A nanobody against an archaeal ArnR1-like winged helix-turn-helix protein

The binder covered a largely hydrophobic surface of this archaeal ArnR1-like protein, formed by its C-terminal helix and tail together with parts of earlier helices, and edged with charged side chains. None of these binders was made or assayed, so every structure and binding effect here is a prediction.

The target sequence: MKVPQEKQKYRSKGRIFADILKAVQDEGKARTTHILYKSNLSHDRLSKYLINLEESGLLVRTEDGEKVLYEITDKGQRFIAEFKRMEAFADAFGLDI

The starting nanobody, numbered sequentially rather than by an antibody scheme: EVQLVESGGGLVQPGGSLRLSCTTSTSLLDILLAGWYRQAPGKQRELVASIISSGKTAYADSMKGRFTISRDNARNTVFLEMNNLTTEDTAVYYCNAFILPPDLTLPEYWGQGTQVTVSS

Predicted structure:
Amino acid sequence: MKVPQEKQKYRSKGRIFADILKAVQDEGKARTTHILYKSNLSHDRLSKYLINLEESGLLVRTEDGEKVLYEITDKGQRFIAEFKRMEAFADAFGLDI
Amino acid sequence: EVQLVESGGGLVQPGGSLRLSCTTSTSLLDILLAGWYRQAPGKQRELVASIISSGKTAYADSMKGRFTISRDNARNTVFLEMNNLTTEDTAVYYCNAFILPPDLTLPEYWGQGTQVTVSS
């Protein structure tokens, strides 16, 4: 199945972080390939964002043999909640962040 | 700590114009959502205008056509241009922003406000 044209749609950096964190949260423990599919990013871009999110404490990366898994932290959950609040506020004025 | 500092308020005659400035201590590239609000004596604080990181803007219906929000990333400043002012525009005007700092918290900040008075 072809990837929708919307894969390339512009997103703010905050939206990209929220999308990645939501993908991980929904899985509980997420493989990089799952996040890649859900976040609609290239591998190179996702790798940079995952490093940033891990270093900032929003995700925890674990290795189990050759498997790499990510889990959302409390800080990551707070980011999603605050982004949703900001999104709802902006949406009331017709702005899509 | 991020600071938002409003300036450009003052006394102006009806029909006049003012430009308010909100200078931030952080890069505007780190701001996801910014806005101007106002509060007249005895009234609730109300939205005037908002701008998002993409540059898209929105205005309260009563402000359309008279007020313009914009930003200058080089000066770390968000502007509100106000034209055709009336006494009903008299209020304290506040700047607000949601920031995406390097530590990826998502704090919301408010300025202390700048007084706009429209009087003959």

From CDR1, Leu32 and Leu33 met around the target's Met86. Framework Tyr37 and Leu47 covered the target's Phe89 and Phe93, while Ile52 and Ala58 of CDR2 lay against its tail. CDR3 placed Phe98, Leu100, Leu104 and Leu106 across the target's Phe17, Phe79, Phe83 and Met86, and Glu108 formed a salt bridge with its Arg85. This starting design was the first lead.

The first variant, with Ser50→Arg in CDR2 and Thr105→Phe and Glu108→His in CDR3, was predicted to associate less readily than the start. Arg50 reached the target's Phe89 and Phe93 and hydrogen-bonded to the Phe89 backbone, but Phe105 found no stable partner and His108 gave up the bridge to Arg85. That lost charge pair may have outweighed the new contacts.

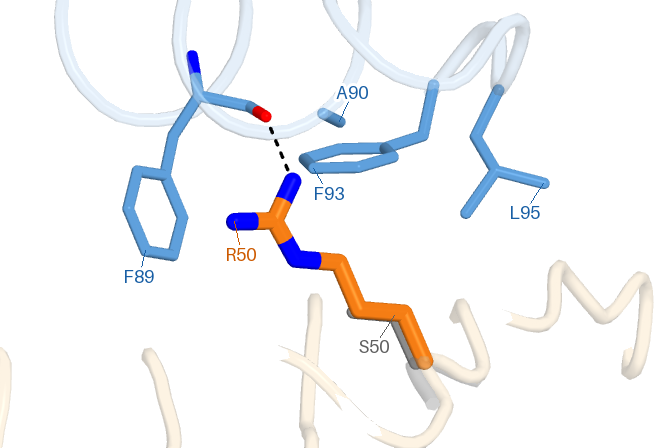
Ser50→Arg beside the target's Phe89, Phe93 and Leu95, with the old side chain gray, the new one orange and target residues blue. Only one of the repeated predictions is pictured each time, with dashes for its possible hydrogen bonds; only those that persist from model to model count as bonds in the text.

Introducing Ser54→Asn in CDR2 with Phe98→Tyr and Leu106→Phe in CDR3 gave much looser predicted binding. Position 54 stayed off the target, Tyr98 kept the target's Met86 but lost Arg85, and Phe106 added Met86 to the leucine's contacts. The contacts alone hardly explain so large a drop.

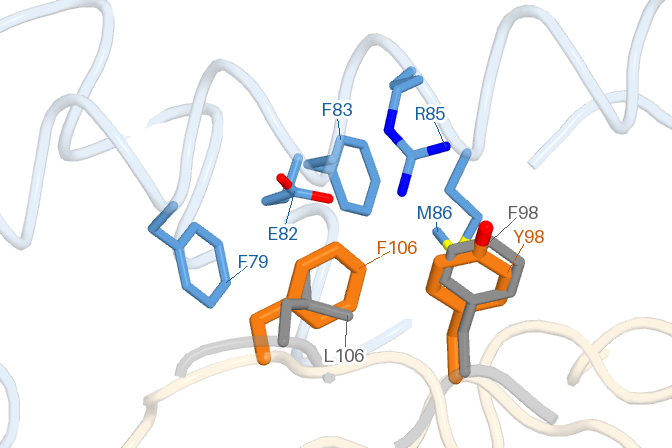
Leu106→Phe and Phe98→Tyr with the target's Phe79, Glu82, Phe83, Arg85 and Met86.

The single change Ile52→Lys in CDR2 badly hurt predicted binding. Lysine still lay against the target's Leu95 and Ile97, and even hydrogen-bonded to the Asp96 backbone. Presumably that bond could not pay for putting a flexible, charged side chain where a branched hydrocarbon had fitted.

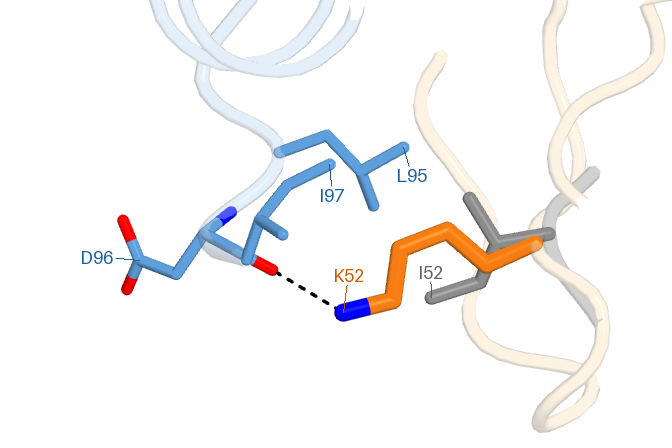
Ile52→Lys with the target's Leu95, Asp96 and Ile97.

For Leu106→Tyr alone, the computed verdict was far worse. Leucine had nestled among the target's Phe79, Glu82 and Phe83, whereas the variant could not be placed reliably on the target. A rigid ring with a hydroxyl probably fits this site poorly.

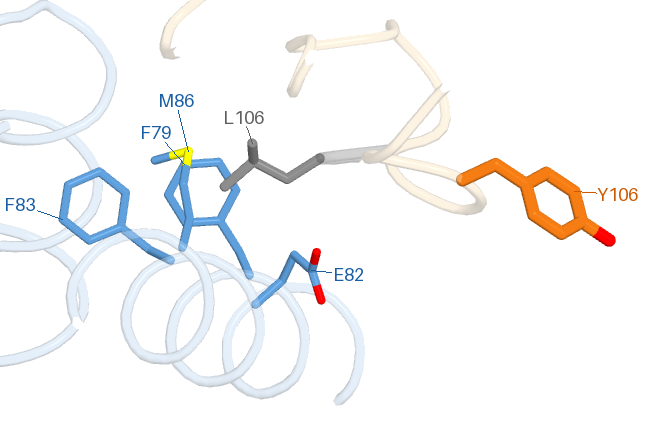
Leu106→Tyr, laid onto the earlier design's pose, with the target's Phe79, Glu82, Phe83 and Met86.

With Ile52→Arg and Lys56→Arg in CDR2, plus Leu106→Phe, the binder was expected to grip far less well. No dependable binding mode emerged. Lys56 had only grazed the target's Leu95, so the likelier culprits were a charge at 52 and a ring at 106, both in hydrophobic sites.

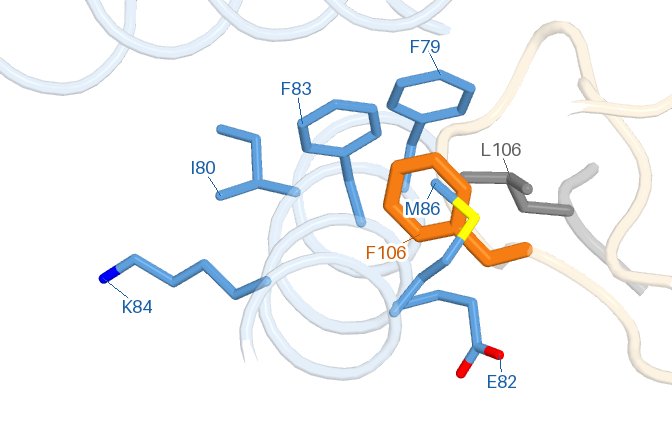
Leu106→Phe, laid onto the earlier design's pose, with the target's Phe79, Glu82, Phe83 and Met86.

Lys56→Pro, Leu100→Asn and Leu106→Tyr together severely compromised predicted affinity, again leaving the pose uncertain. Leu100 had rested against the target's Lys13, Phe17 and Phe79, an unpromising place for a small amide. But Tyr106 had been damaging by itself, so little can be concluded about its companions.

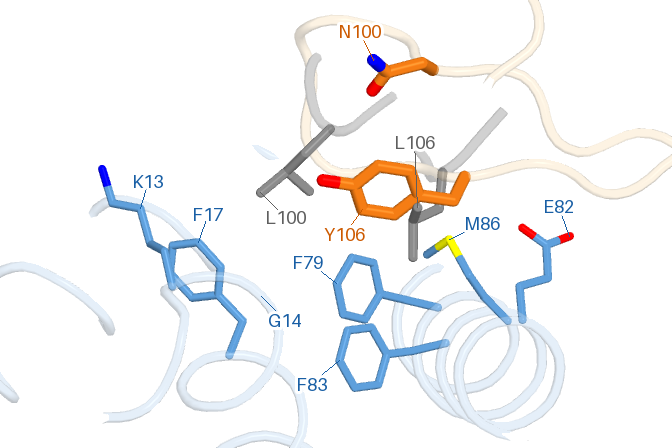
Leu106→Tyr and Leu100→Asn with the target's Lys13, Phe17, Phe79 and Phe83.

A design carrying Leu33→Tyr in CDR1, Ser54→Val and Leu100→His was modelled as associating much less readily, with no trustworthy pose. Leu33 had covered the target's Met86, Phe89 and Ala90. Both leucines gave way to more polar rings, and either substitution could have disturbed the hydrophobic packing.

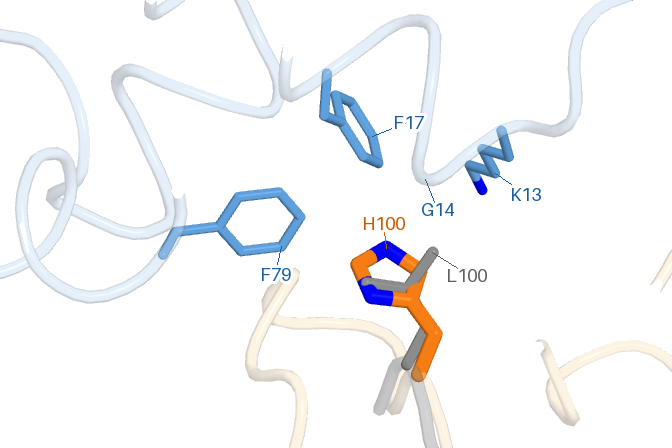
Leu100→His, laid onto the earlier design's pose, with the target's Lys13, Gly14, Phe17 and Phe79.

Putting Leu104→Lys into CDR3 loosened predicted binding. Leucine had touched the target's Phe17, Ser56 and Leu58. Lysine kept Phe17 and Leu58, reached Phe79 and hydrogen-bonded to the target's Asn52 and Ser56, while the binder's Leu32 lost Phe83. The new bonds apparently did not offset partly burying a charge.

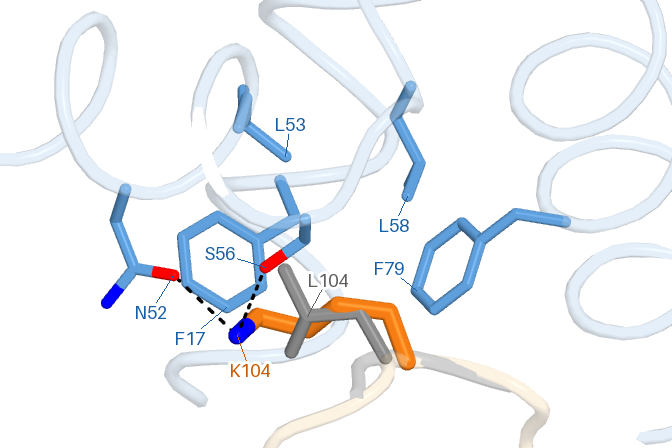
Leu104→Lys with the target's Phe17, Asn52, Ser56, Leu58 and Phe79.

The Ser50→Gly change helped predicted binding, and this design became the current lead. Serine had only brushed the target's Leu95, and glycine made similarly faint contact with Phe93 and Leu95. Elsewhere the binder's Phe98 gained Phe89 while Leu32 lost Gly14 and Phe83, a trade that does not clearly explain the improvement.

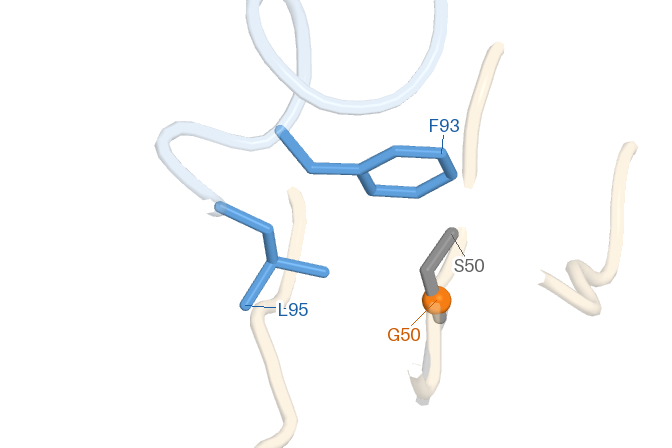
Ser50→Gly beside the target's Phe93 and Leu95.

For Thr57→Ile in CDR2 with Phe98→Leu and Leu106→Lys, the prediction was far worse than the current lead. Position 57 remained marginal, Leu98 held only the target's Met86, and Lys106 kept none of the leucine's contacts. The binder's Leu100 also lost Phe17, and Asp103 its backbone hydrogen bond to Lys75, suggesting that much of CDR3 had loosened.

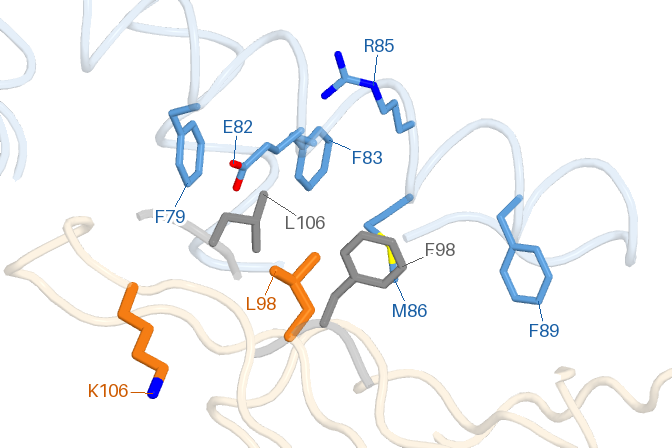
Phe98→Leu and Leu106→Lys with the target's Phe79, Phe83, Arg85, Met86 and Phe89.

With Leu33→Phe, the binder was predicted to grip about as well as the current lead, which stayed in place. The ring kept the target's Met86, Phe89 and Ala90 and added Phe93. There seemed to be room for a larger hydrophobic group, but no reward.

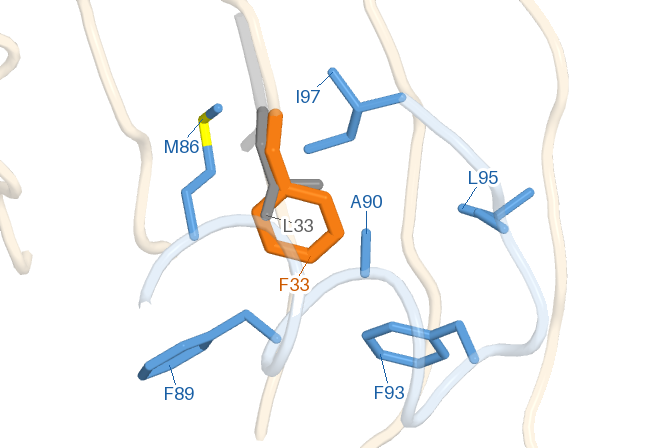
Leu33→Phe with the target's Met86, Phe89, Ala90 and Phe93.

Asp30→Glu in CDR1, Lys56→Arg and Pro107→Ser in CDR3 together boosted predicted affinity, and all three were carried forward. Glu30, a methylene longer than aspartate, reached the target's Lys13, which the binder's Leu100 relinquished. Arg56 lay against Leu95 as lysine had. Ser107 skimmed the target's Glu82, and neighboring Glu108 gained a backbone hydrogen bond to that residue. Extra reach and a freer backbone are both plausible causes, but neither was isolated.

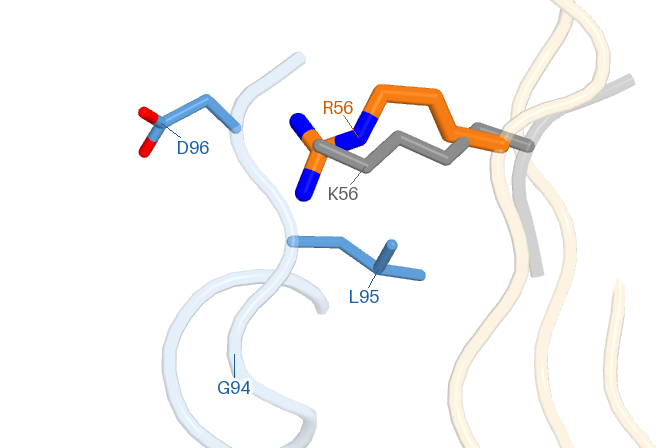
Lys56→Arg with the target's Gly94, Leu95 and Asp96.

The variant combining Arg56→Tyr, Phe98→Met and Glu108→Ser was computed to associate less readily than the current lead. Tyr56 largely withdrew from the target's Leu95, Met98 lost Arg85, and Ser108 made neither the Arg85 salt bridge nor the Glu82 hydrogen bond. With several leucine contacts also reshuffled, releasing Arg85 was only one possible cause.

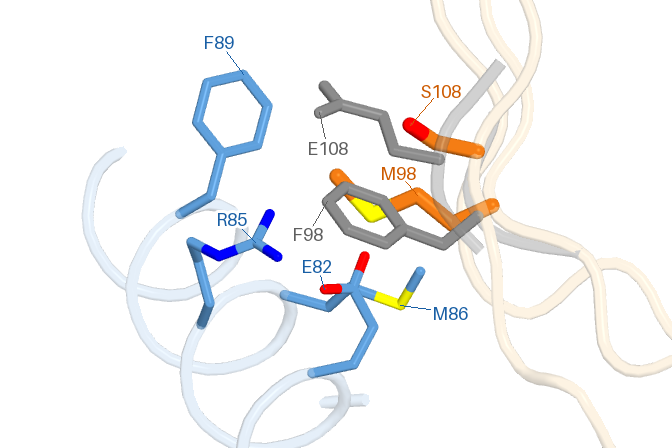
Phe98→Met and Glu108→Ser with the target's Glu82, Arg85, Met86 and Phe89.

Introducing Ser54→Asp left predicted binding steady, and it was not kept. Neither side chain engaged the target. The binder's Arg56 gained a hydrogen bond to the Asp96 backbone, while Glu108 came close to the target's like-charged Glu82, with no net effect.

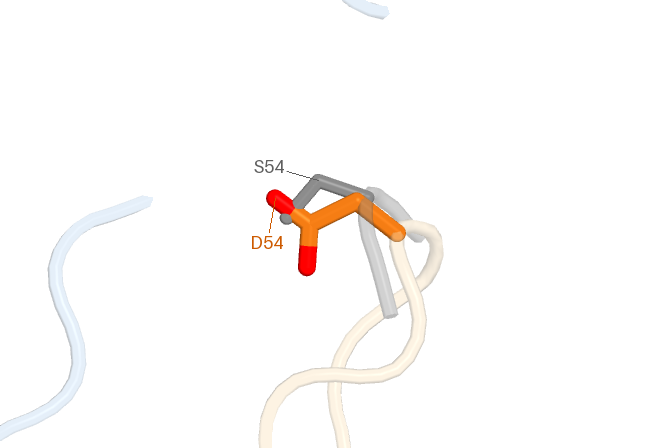
Ser54→Asp, with no target residue close enough to be drawn.

The reversion Gly50→Ser helped predicted binding and became the current lead. Position 50 still only brushed the target's Phe93 and Leu95, but the binder's Glu30 now touched Ser12 and hydrogen-bonded to the backbone of Lys13 and Gly14. Since the opposite swap had helped earlier, the effect may depend on the surrounding sequence or on small shifts in pose.

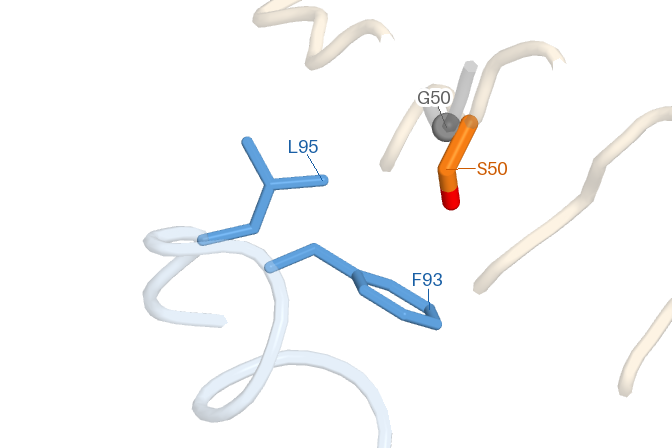
Gly50→Ser beside the target's Phe93 and Leu95.

Leu32→Trp, Ile51→Tyr in CDR2 and Leu100→Thr came out far worse in the prediction. Trp32 kept the leucine's contacts and added the target's Arg15, while Tyr51 lost a marginal touch on Leu95. Thr100 let go of Lys13 and Phe17 and scarcely reached Phe79. The binder's Leu29 picked up Lys13 and Phe17, but Glu30 lost Lys13. Threonine was probably too short and polar here, though it was not tried alone.

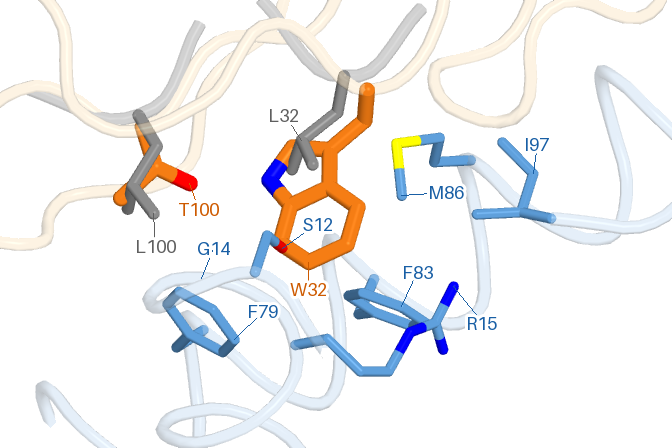
Leu32→Trp and Leu100→Thr with the target's Gly14, Arg15, Phe79, Phe83 and Met86.

With Ser107→Arg, the expected grip was about the same, so serine stayed. Despite its complementary charge, arginine merely skimmed the target's Glu82, as serine had, and formed no salt bridge.

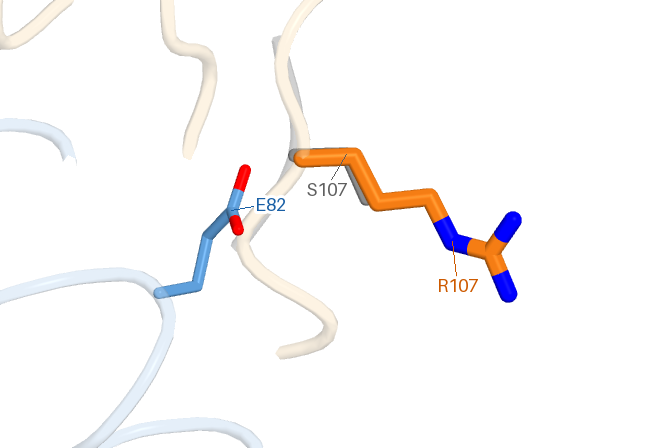
Ser107→Arg beside the target's Glu82.

Leu29→Tyr and Leu33→Met in CDR1, together with Ser50→Tyr, compromised predicted affinity. Met33 preserved the leucine's contacts and Tyr50 reached the target's Phe89, but Tyr29 lost its light touch on Lys13 and Phe17. The binder's Glu30 also came away from Ser12 and Lys13, which may account for the decline.

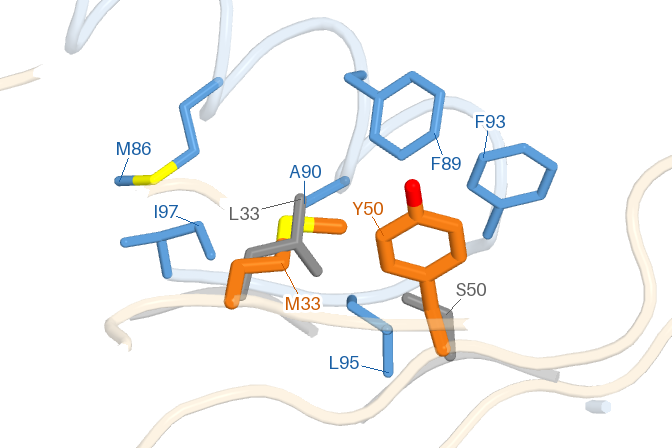
Leu33→Met and Ser50→Tyr with the target's Met86, Phe89, Phe93 and Leu95.

The Glu108→Asp variant was predicted to associate as readily as the current lead and was not adopted. Aspartate kept the bridge to the target's Arg85, although it lost the backbone hydrogen bond to Glu82 and sat near that residue's negative charge. The binder's Leu32 also lost Phe83. Keeping the charge pair seemed to matter more than side-chain length.

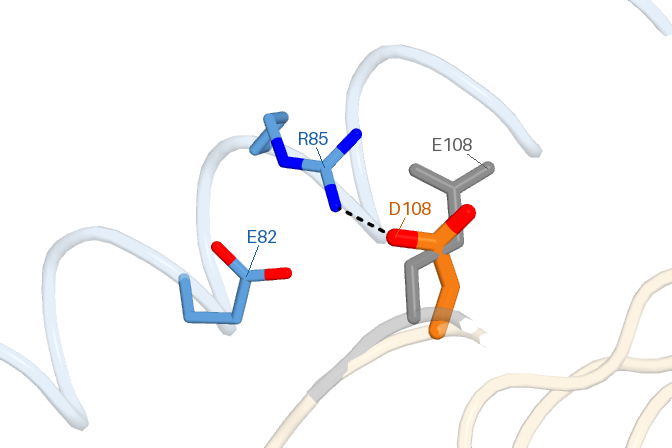
Glu108→Asp with the target's Glu82 and Arg85.

The best design overall was the one produced by restoring Ser50. It differed from the start only by Asp30→Glu, Lys56→Arg and Pro107→Ser, yet was predicted to bind far better, with a confidently modelled interface.

Its sequence: EVQLVESGGGLVQPGGSLRLSCTTSTSLLEILLAGWYRQAPGKQRELVASIISSGRTAYADSMKGRFTISRDNARNTVFLEMNNLTTEDTAVYYCNAFILPPDLTLSEYWGQGTQVTVSS

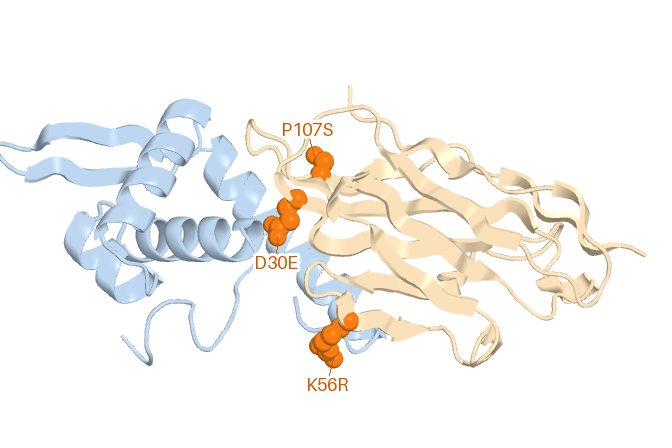
The whole final complex, with the target pale blue, the binder pale orange and the side chains that differ from the start as orange spheres.

The predictions favor a binder that covers this target's hydrophobic face with well-fitting nonpolar side chains. In the binder, that means Leu106 against the target's Phe79 and Phe83, Leu104 against Phe17 and Leu58, and Ile52 against Leu95 and Ile97. Leu100 and Phe98 also look worth keeping, though they were changed only in combinations. Position 33 accepts leucine or phenylalanine over the target's Met86 and Phe89, alongside the binder's Leu32, Tyr37 and Leu47.

At the rim, the models favor an acidic residue at 108 for the target's Arg85, and the set of Glu30, Arg56 and Ser107, with Glu30 reaching the backbone of the target's Lys13 and Gly14. Positions 54 and 107 tolerate some change, and position 50 did best with small residues. The predictions argue against rings or lysine at 106, polar replacements at 100, and positive charges at 52 or 104, even where these bring new hydrogen bonds.